Q: One strand of this target carries an arginine, with a glutamate close by. The protein is a DUF3168 domain-containing protein from Paenarthrobacter, possibly a single domain of it.

Its sequence is: MASLPSALLWLIEYLDNNLTEEVRGEVPRNRPTVFVMVTTAGGDDRTSVTAAPQLLVESWADTILNAEALARKVDGLVGAAHGVTIDGVYCKGARRFGLPYESPVPESDAARYRQLVSLTFRRTE

The starting design, a 90-residue minibinder, is: GIREVKRFVLEVIDALLEEDDFDEETAGRAFNAVLNRFEDAFEESGGKDPNLIRLLDLFINVIEAFRNYGPDEYKVIISKIKKKIEAIEE

Co-folded model of the target and the binder:
Amino acid sequence: MASLPSALLWLIEYLDNNLTEEVRGEVPRNRPTVFVMVTTAGGDDRTSVTAAPQLLVESWADTILNAEALARKVDGLVGAAHGVTIDGVYCKGARRFGLPYESPVPESDAARYRQLVSLTFRRTE
Amino acid sequence: GIREVKRFVLEVIDALLEEDDFDEETAGRAFNAVLNRFEDAFEESGGKDPNLIRLLDLFINVIEAFRNYGPDEYKVIISKIKKKIEAIEE
């Protein structure tokens, strides 16, 4: 059985397909004012067919209100991820570890919301 | 619940503070194991417990400190976070 693609890359592609805001796997050098960042919070996401690493999704914006609005869009998209197939990889389920919450960026006036999520997958072949 | 998750968080933190140069792969497995327990705790509380949310955010900051700094630096940062975690009501 072929190994599943990275859960991180799958979620980035899914969010990028459904958002107008930029979606990145790291903070860019030339940081957009408004963007979504996805990182692995724990574990190795190169695991088995059913591995479900925890992913940290951050919604960054210029104001708390804009960051919250982006985070609410992301929360809705994650909740709708079950049943979606990207490049032959079917999302069996998505879990959200609570609601998005404000988490200020140290030594920055950027606003940020965080949410911990996990996804499970199978190949459709 | 939060009491059990807090205990696991503190166990991982104590391990990070004790070792001279904690192995990154081993740390990643420990982080994943603790984060899975958060999932269960949020299901029990309906995702609305502010103390559980604060515990999670502080633990994520521990993970970030470990990943972004060397042991001399991350131990200082994580020690400060540990005190905040210990203060969370259960």
């Amino acid at each position: 059985m072929a190994s599943l693609p990275s859960a991180l890359l799958w979620l980035i592609e899914y969010l990028d397909n459904n958002l107008t805001e930029e979606v990145r796997g790291e903070v860019p050098r030339n940081r957009p004012t408004v963007f979504v960042m996805v990182t692995t919070a724990g574990g190795d996401d190169r695991t088995s067919v059913t591995a479900a690493p925890q992913l940290l999704v951050e919604s960054w914006a210029d104001t708390i209100l804009n960051a919250e609005a982006l985070a609410r869009k992301v929360d809705g998209l994650v909740g709708a991820a079950h049943g979606v197939t990207i490049d032959g990889v079917y999302c069996k389920g998505a879990r959200r570890f609570g609601l998005p919450y404000e988490s200020p960026v140290p030594e920055s006036d950027a606003a940020r919301y965080r949410q911990l999520v996990s996804l499970t997958f199978r190949r459709t072949e | 619940g939060i009491r059990e998750v807090k205990r696991f968080v503190l166990e991982v933190i104590d391990a990070l503070l004790e070792e001279d140069d904690f192995d990154e792969e081993t740390a990643g497995r420990a982080f994943n194991a603790v984060l899975n327990r958060f999932e269960d705790a949020f299901e029990e509380s309906g995702g609305k417990d502010p103390n559980l949310i604060r515990l999670l955010d502080l633990f994520i900051n521990v993970i970030e400190a470990f990943r972004n700094y060397g042991p001399d630096e991350y131990k200082v940062i994580i020690s400060k976070i540990k005190k905040k975690i210990e203060a969370i009501e259960e």

How do they meet?

A: The binder's second and third helices lie against the target's strands and neighbouring loops, with the third helix facing that arginine. All structures and effects here are computational predictions, and none is confirmed by experiment.

Q: What does changing the binder's Leu35 to Thr do? In the second helix, the leucine rests against target Ala41 and Gln54.

A: The variant ranks worse. Thr35 hydrogen-bonds to target Gln54, but binder Asn36 loses its bond to that residue, so one polar contact may simply displace another.

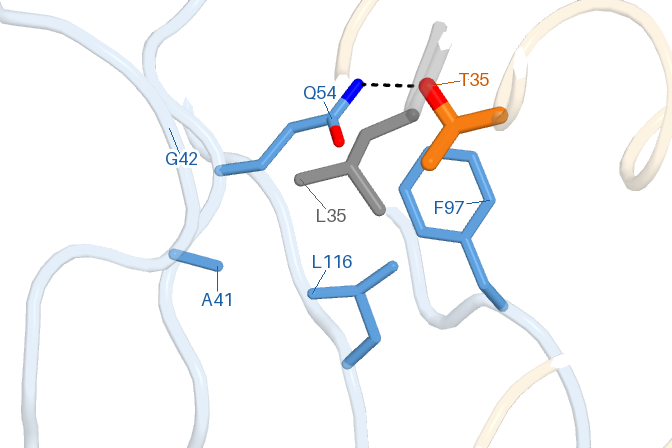
Leu35 to Thr, with the old side chain gray, the new one orange, and target residues including Ala41, Gln54 and Leu116 blue. The close-ups each come from a single predicted structure, whose polar contacts are dashed; the text follows the consensus of the predictions, so the two can differ.

Q: What about Phe31 to Ser, Leu35 to Ser and Arg67 to Val together? Phe31 grazes target Ala41 and Gly42, while Arg67, in the third helix, hydrogen-bonds to the target backbone at Thr40 and Ala41.

A: Predicted affinity decreases sharply, and no reliable binding arrangement emerges. Three smaller side chains may remove too much contact.

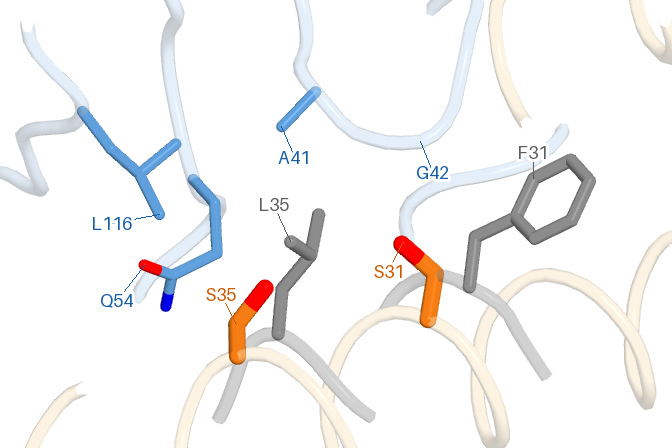
Leu35 to Ser and Phe31 to Ser near target Ala41, Gly42 and Gln54.

Q: And Gly28 to Ser, Leu35 to Tyr and Phe42 to Arg, all in the second helix? Gly28 brushes target Gly42 and Gly43, and Phe42 lies against target Phe97.

A: The ranking hardly moves. Ser28 and Arg42 bond to the target backbone at Gly43 and Phe97 respectively, and Tyr35 reaches target Phe97 and Leu116. Losing Asn36's hydrogen bond may offset these gains.

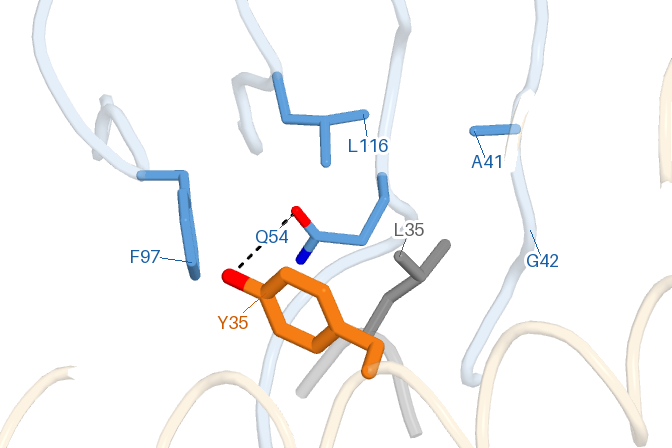
Leu35 to Tyr among target Gln54, Phe97 and Leu116.

Q: Suppose the substitutions are Phe31 to Leu, Leu35 to Ile and Glu64 to Asp? Glu64, in the third helix, forms a salt bridge with target Arg114 near target Glu58.

A: This is a far poorer predicted binder, with no dependable placement. The chemistry is conserved, which suggests that shape or reach matters somewhere among the three.

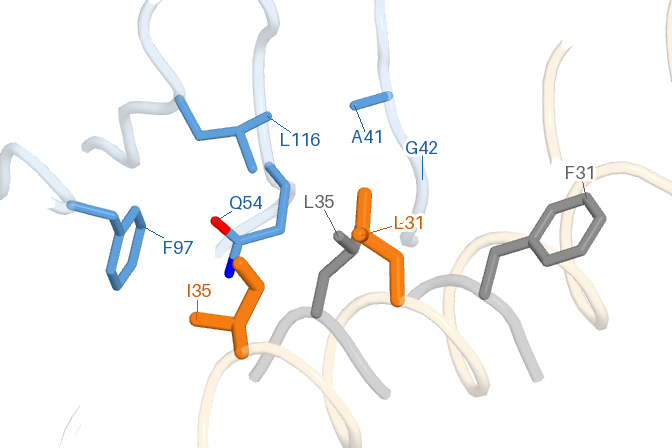
Leu35 to Ile and Phe31 to Leu near target Ala41, Gly42 and Gln54.

Q: How does Ile63 to Tyr fare? This third-helix isoleucine only skims target Ala41.

A: The predicted effect is negative. Tyr63 meets target Gly42, but Arg67 loses its bond to the backbone of target Thr40, perhaps because the ring crowds it.

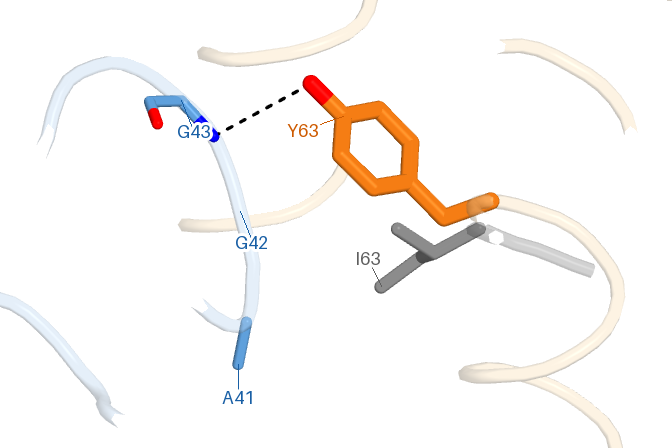
Ile63 to Tyr beside target Ala41, Gly42 and Gly43.

Q: What of Leu35 to Phe, Lys48 to Arg and Arg67 to Tyr? Leu35 and Arg67 both contact target Ala41, whereas Lys48, in a loop, has no lasting target contact.

A: It ranks worse. Its position on the target is too uncertain for contacts to explain why.

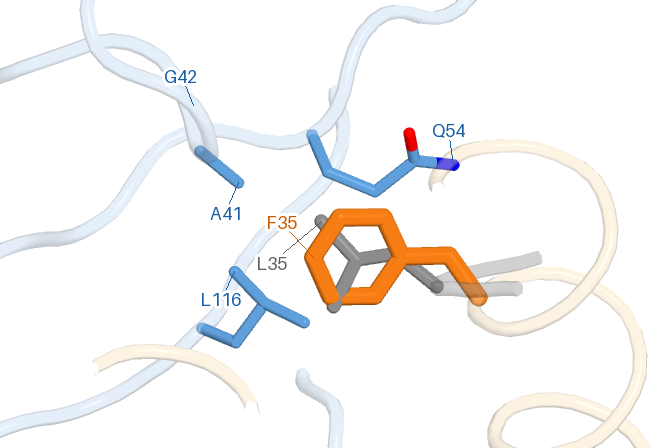
Leu35 to Phe near target Ala41, Gln54 and Leu116.

Q: Binder Glu43, in the second helix, pairs with target Arg95. What follows from Glu43 to Asp?

A: Predicted affinity is essentially unchanged, so the starting sequence remains the working design. Asp43 keeps the salt bridge, suggesting that either acid can reach.

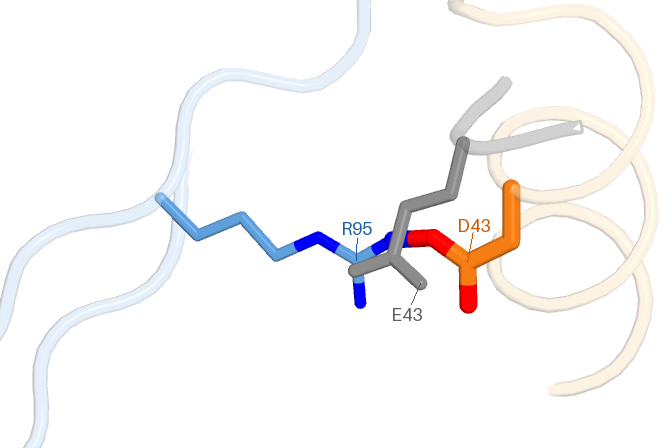
Glu43 to Asp opposite target Arg95.

Q: And Glu64 to Gln, at the position beside target Arg114 and Glu58?

A: Predicted affinity increases, and this becomes the working design. Gln64 hydrogen-bonds to Arg114. The neutral amide probably relieves repulsion from Glu58 while still offering the arginine a partner.

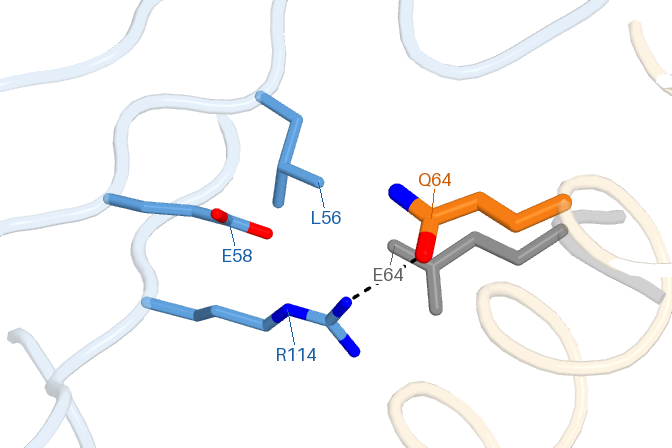
Glu64 to Gln with target Leu56, Glu58 and Arg114.

Q: Asn32, in the second helix, now bonds to the backbone of target Gly43. What does Asn32 to Gly do?

A: It ranks better and is carried forward. The Gly32 backbone bonds to target Gln54, and binder Gly28 gains a backbone-to-backbone bond with target Gly43. Removing the side chain plausibly lets the helix settle closer.

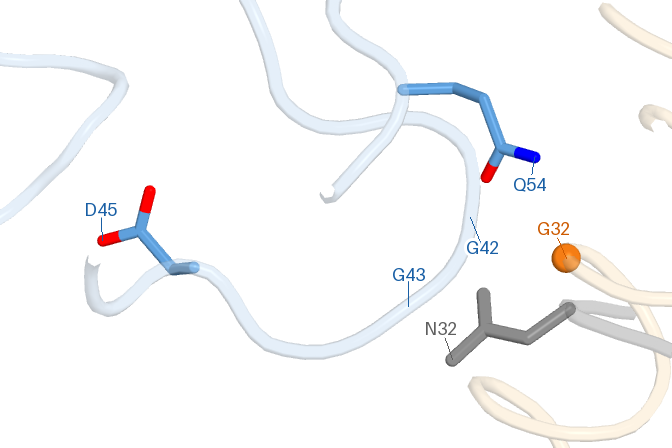
Asn32 to Gly near target Gly42, Gly43 and Gln54.

Q: What about Val9 to Ala, in the first helix, with no steady hold on the target?

A: The predicted effect is neutral. Alanine likewise stays off the interface, which probably explains it.

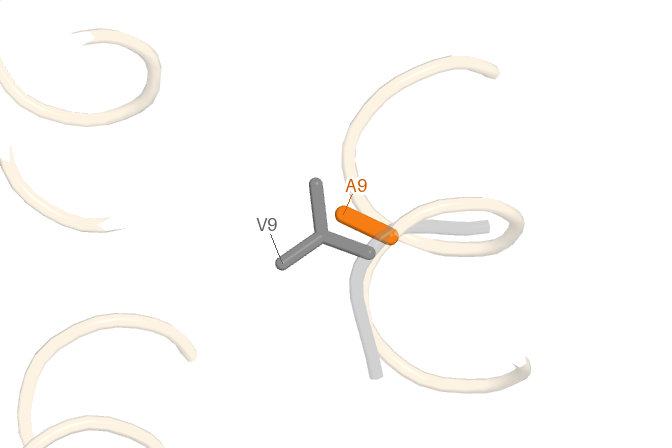
Val9 to Ala, with no target residue near enough to draw.

Q: How about Leu16 to Val, Leu35 to Asn and Glu39 to Gly? Leu16 lies away from the interface, Leu35 now touches target Ala41, Gln54 and Leu116, and Glu39 pairs with target Arg95 and leans on Phe97.

A: This is a better predicted binder, and all three join the working design. Asn35 bonds to target Gln54 and the Ala41 backbone, while binder Asp40 takes over the salt bridge to Arg95. The amide may suit these polar groups, though no substitution can be credited alone.

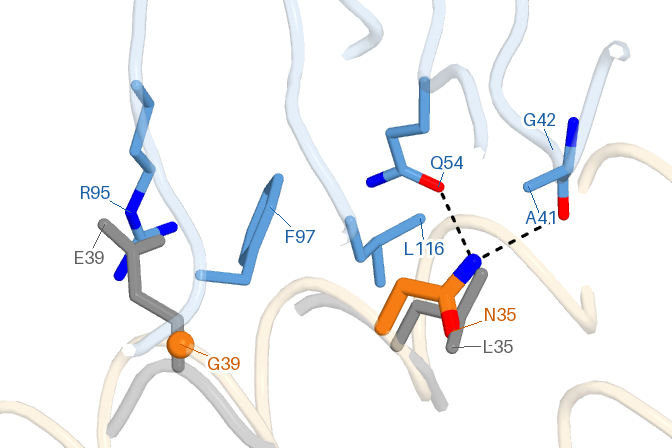
Leu35 to Asn and Glu39 to Gly with target Ala41, Gln54, Arg95 and Phe97.

Q: Ile60, in the third helix, sits against target Leu56. What happens with Ile60 to Val?

A: It ranks about level. Valine keeps that contact, so the extra methyl group seems dispensable.

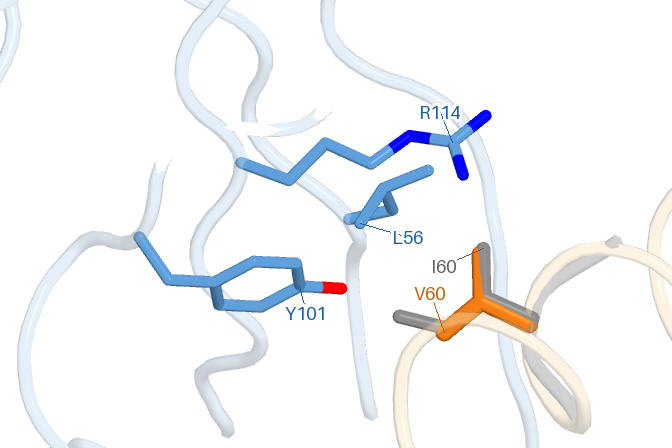
Ile60 to Val beside target Leu56.

Q: And Glu25 to Trp, Phe42 to Leu and Ile63 to Ser? Glu25 has no regular target partner, Phe42 covers target Phe97 and Gly98, and Ile63 meets target Ala41.

A: Predicted affinity holds roughly steady. Leu42 preserves the ring's contacts, while Trp25 and Ser63 only graze the target. These positions appear tolerant.

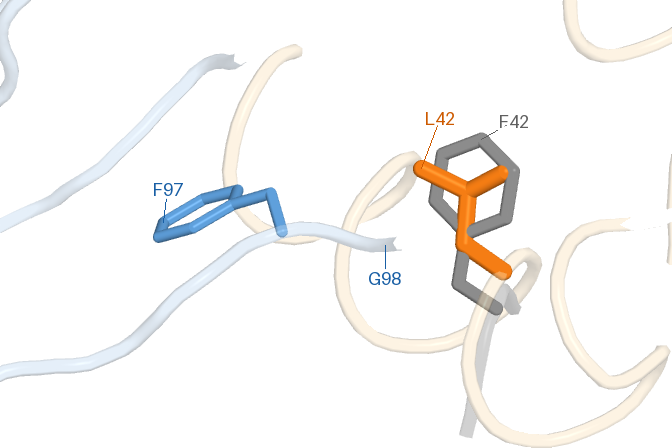
Phe42 to Leu beside target Phe97 and Gly98.

Q: Asn61, in the third helix, hydrogen-bonds to target Arg114. What does Asn61 to Leu do?

A: The predicted effect is strongly negative, and the binder cannot be placed reliably. Leucine's side chain cannot accept a hydrogen bond from arginine, which is the likely cause.

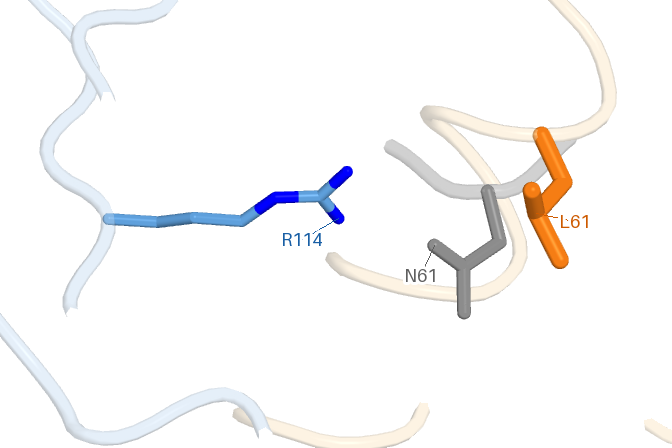
Asn61 to Leu near target Arg114.

Q: What about Glu25 to Gln alone, where the second helix makes no stable target contact?

A: The ranking is much the same. Gln25 merely brushes target Asp44, probably too lightly to matter.

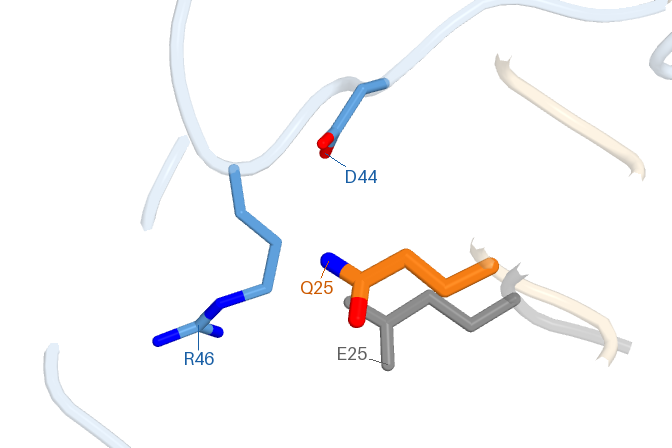
Glu25 to Gln near target Asp44 and Arg46.

Q: And Phe31 to Trp? The phenylalanine lightly touches target Ala41, Gly42 and Gln54.

A: There is little predicted change, and Phe31 stays. Tryptophan sits more fully against Ala41 and Gly42, and the contacts do not explain why that brings no gain.

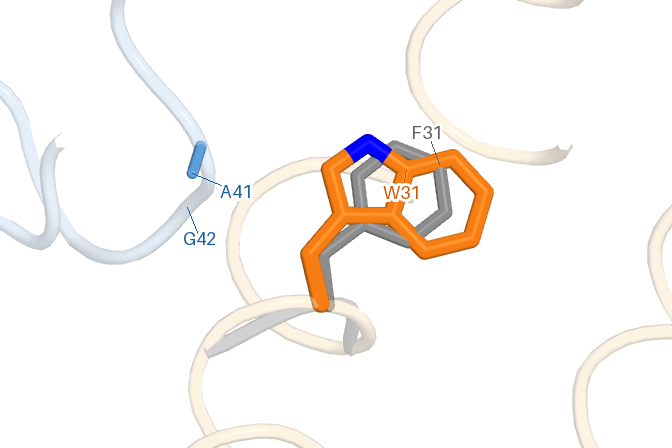
Phe31 to Trp beside target Ala41 and Gly42.

Q: Returning to the contact with target Leu56, how does Ile60 to Trp fare?

A: It ranks far worse. Trp60 also reaches target Thr40, Ala41 and Leu116, but binder Gly28 and Asn35 lose their hydrogen bonds to the target. The bulky ring probably props the second helix away.

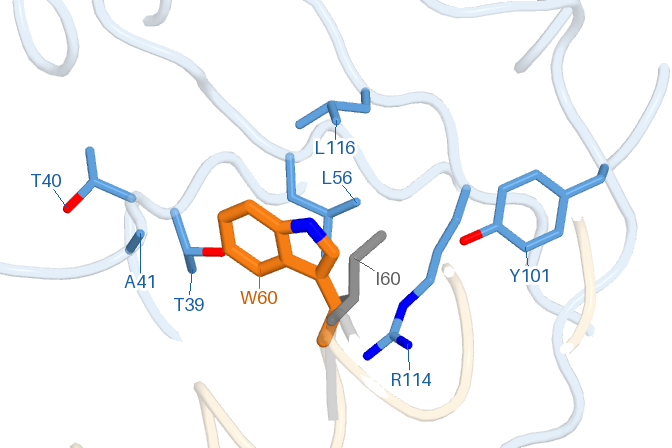
Ile60 to Trp among target Thr40, Ala41, Leu56 and Leu116.

Q: What of Phe31 to Val, Leu56 to Val and Asp57 to Asn? The binder's Phe31 and Leu56 make only glancing contacts, while Asp57 bonds to target Tyr101 and Ser103 and pairs with Arg114.

A: Predicted affinity decreases steeply, leaving no trustworthy model of the complex. Losing the charge opposite Arg114 is a plausible cause, but the valines may contribute.

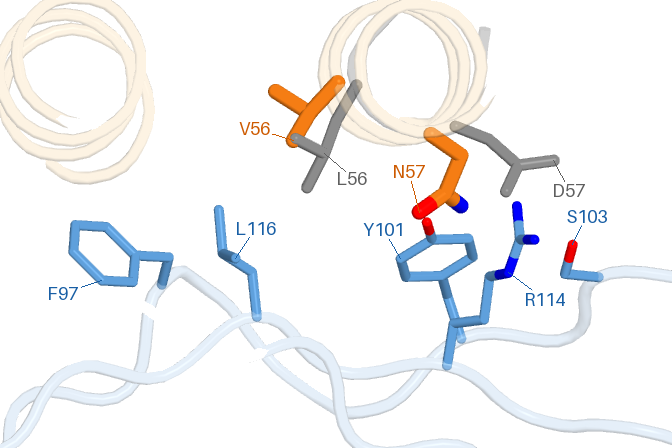
Asp57 to Asn and Leu56 to Val, laid onto the earlier design's pose, near target Tyr101, Ser103 and Arg114.

Q: And Phe42 to Ile, Ile60 to Leu and Arg67 to Tyr? Phe42 contacts target Phe97 and Gly98, Ile60 meets target Leu56, and Arg67 now only skims target Thr40.

A: The predicted effect is positive, and all three are kept. Ile42 makes lighter contact, Leu60 stays against Leu56, and Tyr67 rests on Thr40. Binder Gln64 gains a bond to target Glu58, and Asp57 a backbone bond to target Arg114. Together, the substitutions may seat the third helix better.

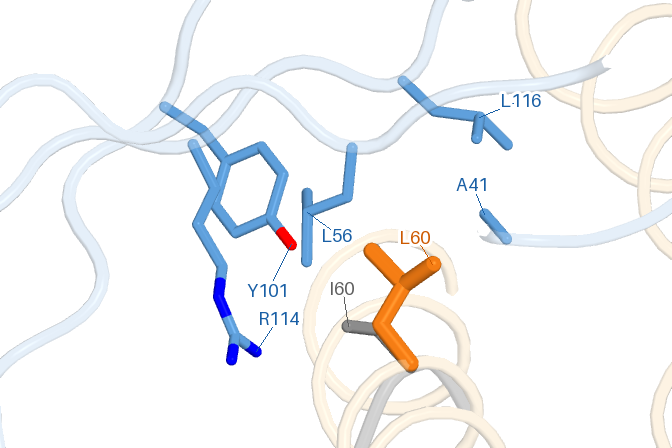
Ile60 to Leu with target Leu56, Arg114 and Leu116.

Q: Which design ranks best overall?

A: That variant, a far better predicted binder than the start. It carries Val16, Gly32, Asn35, Gly39, Ile42, Leu60, Gln64 and Tyr67.

Its sequence is: GIREVKRFVLEVIDAVLEEDDFDEETAGRAFGAVNNRFGDAIEESGGKDPNLIRLLDLFLNVIQAFYNYGPDEYKVIISKIKKKIEAIEE

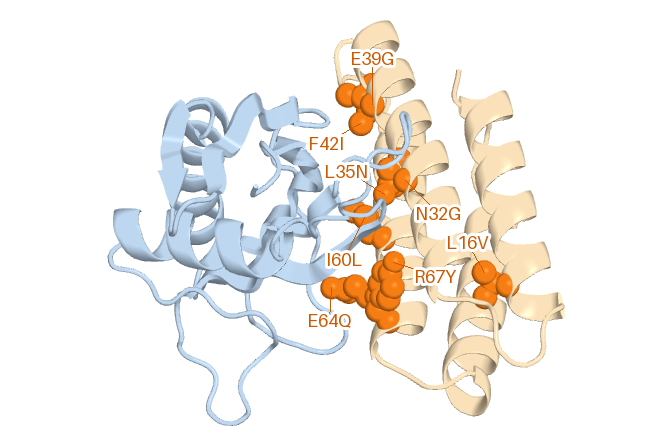
The final complex, with the target pale blue, the binder pale orange, and side chains that differ from the start as orange spheres.

Q: So what does this target want from a binder?

A: The predictions favor polar partners around target Arg114: an acid at binder position 57, an amide at 61, and neutral glutamine at 64, where target Glu58 is close. Binder position 60 suits a modest aliphatic side chain against target Leu56.

On the second helix, they favor glycine at 32 for a close approach, with Asn35 and Asn36 bonding to target Gln54 and acids at 40 and 43 facing target Arg95. The evidence for Asn35 and Asp57 comes from combined substitutions, and that for Asn36 and Asp40 from contacts alone. Binder positions 25 and 42 look permissive. The predictions argue against large aromatic rings at 60 or 63, shrinking 31, 35 and 67 together, and replacing the amide at 61 with a hydrophobic side chain.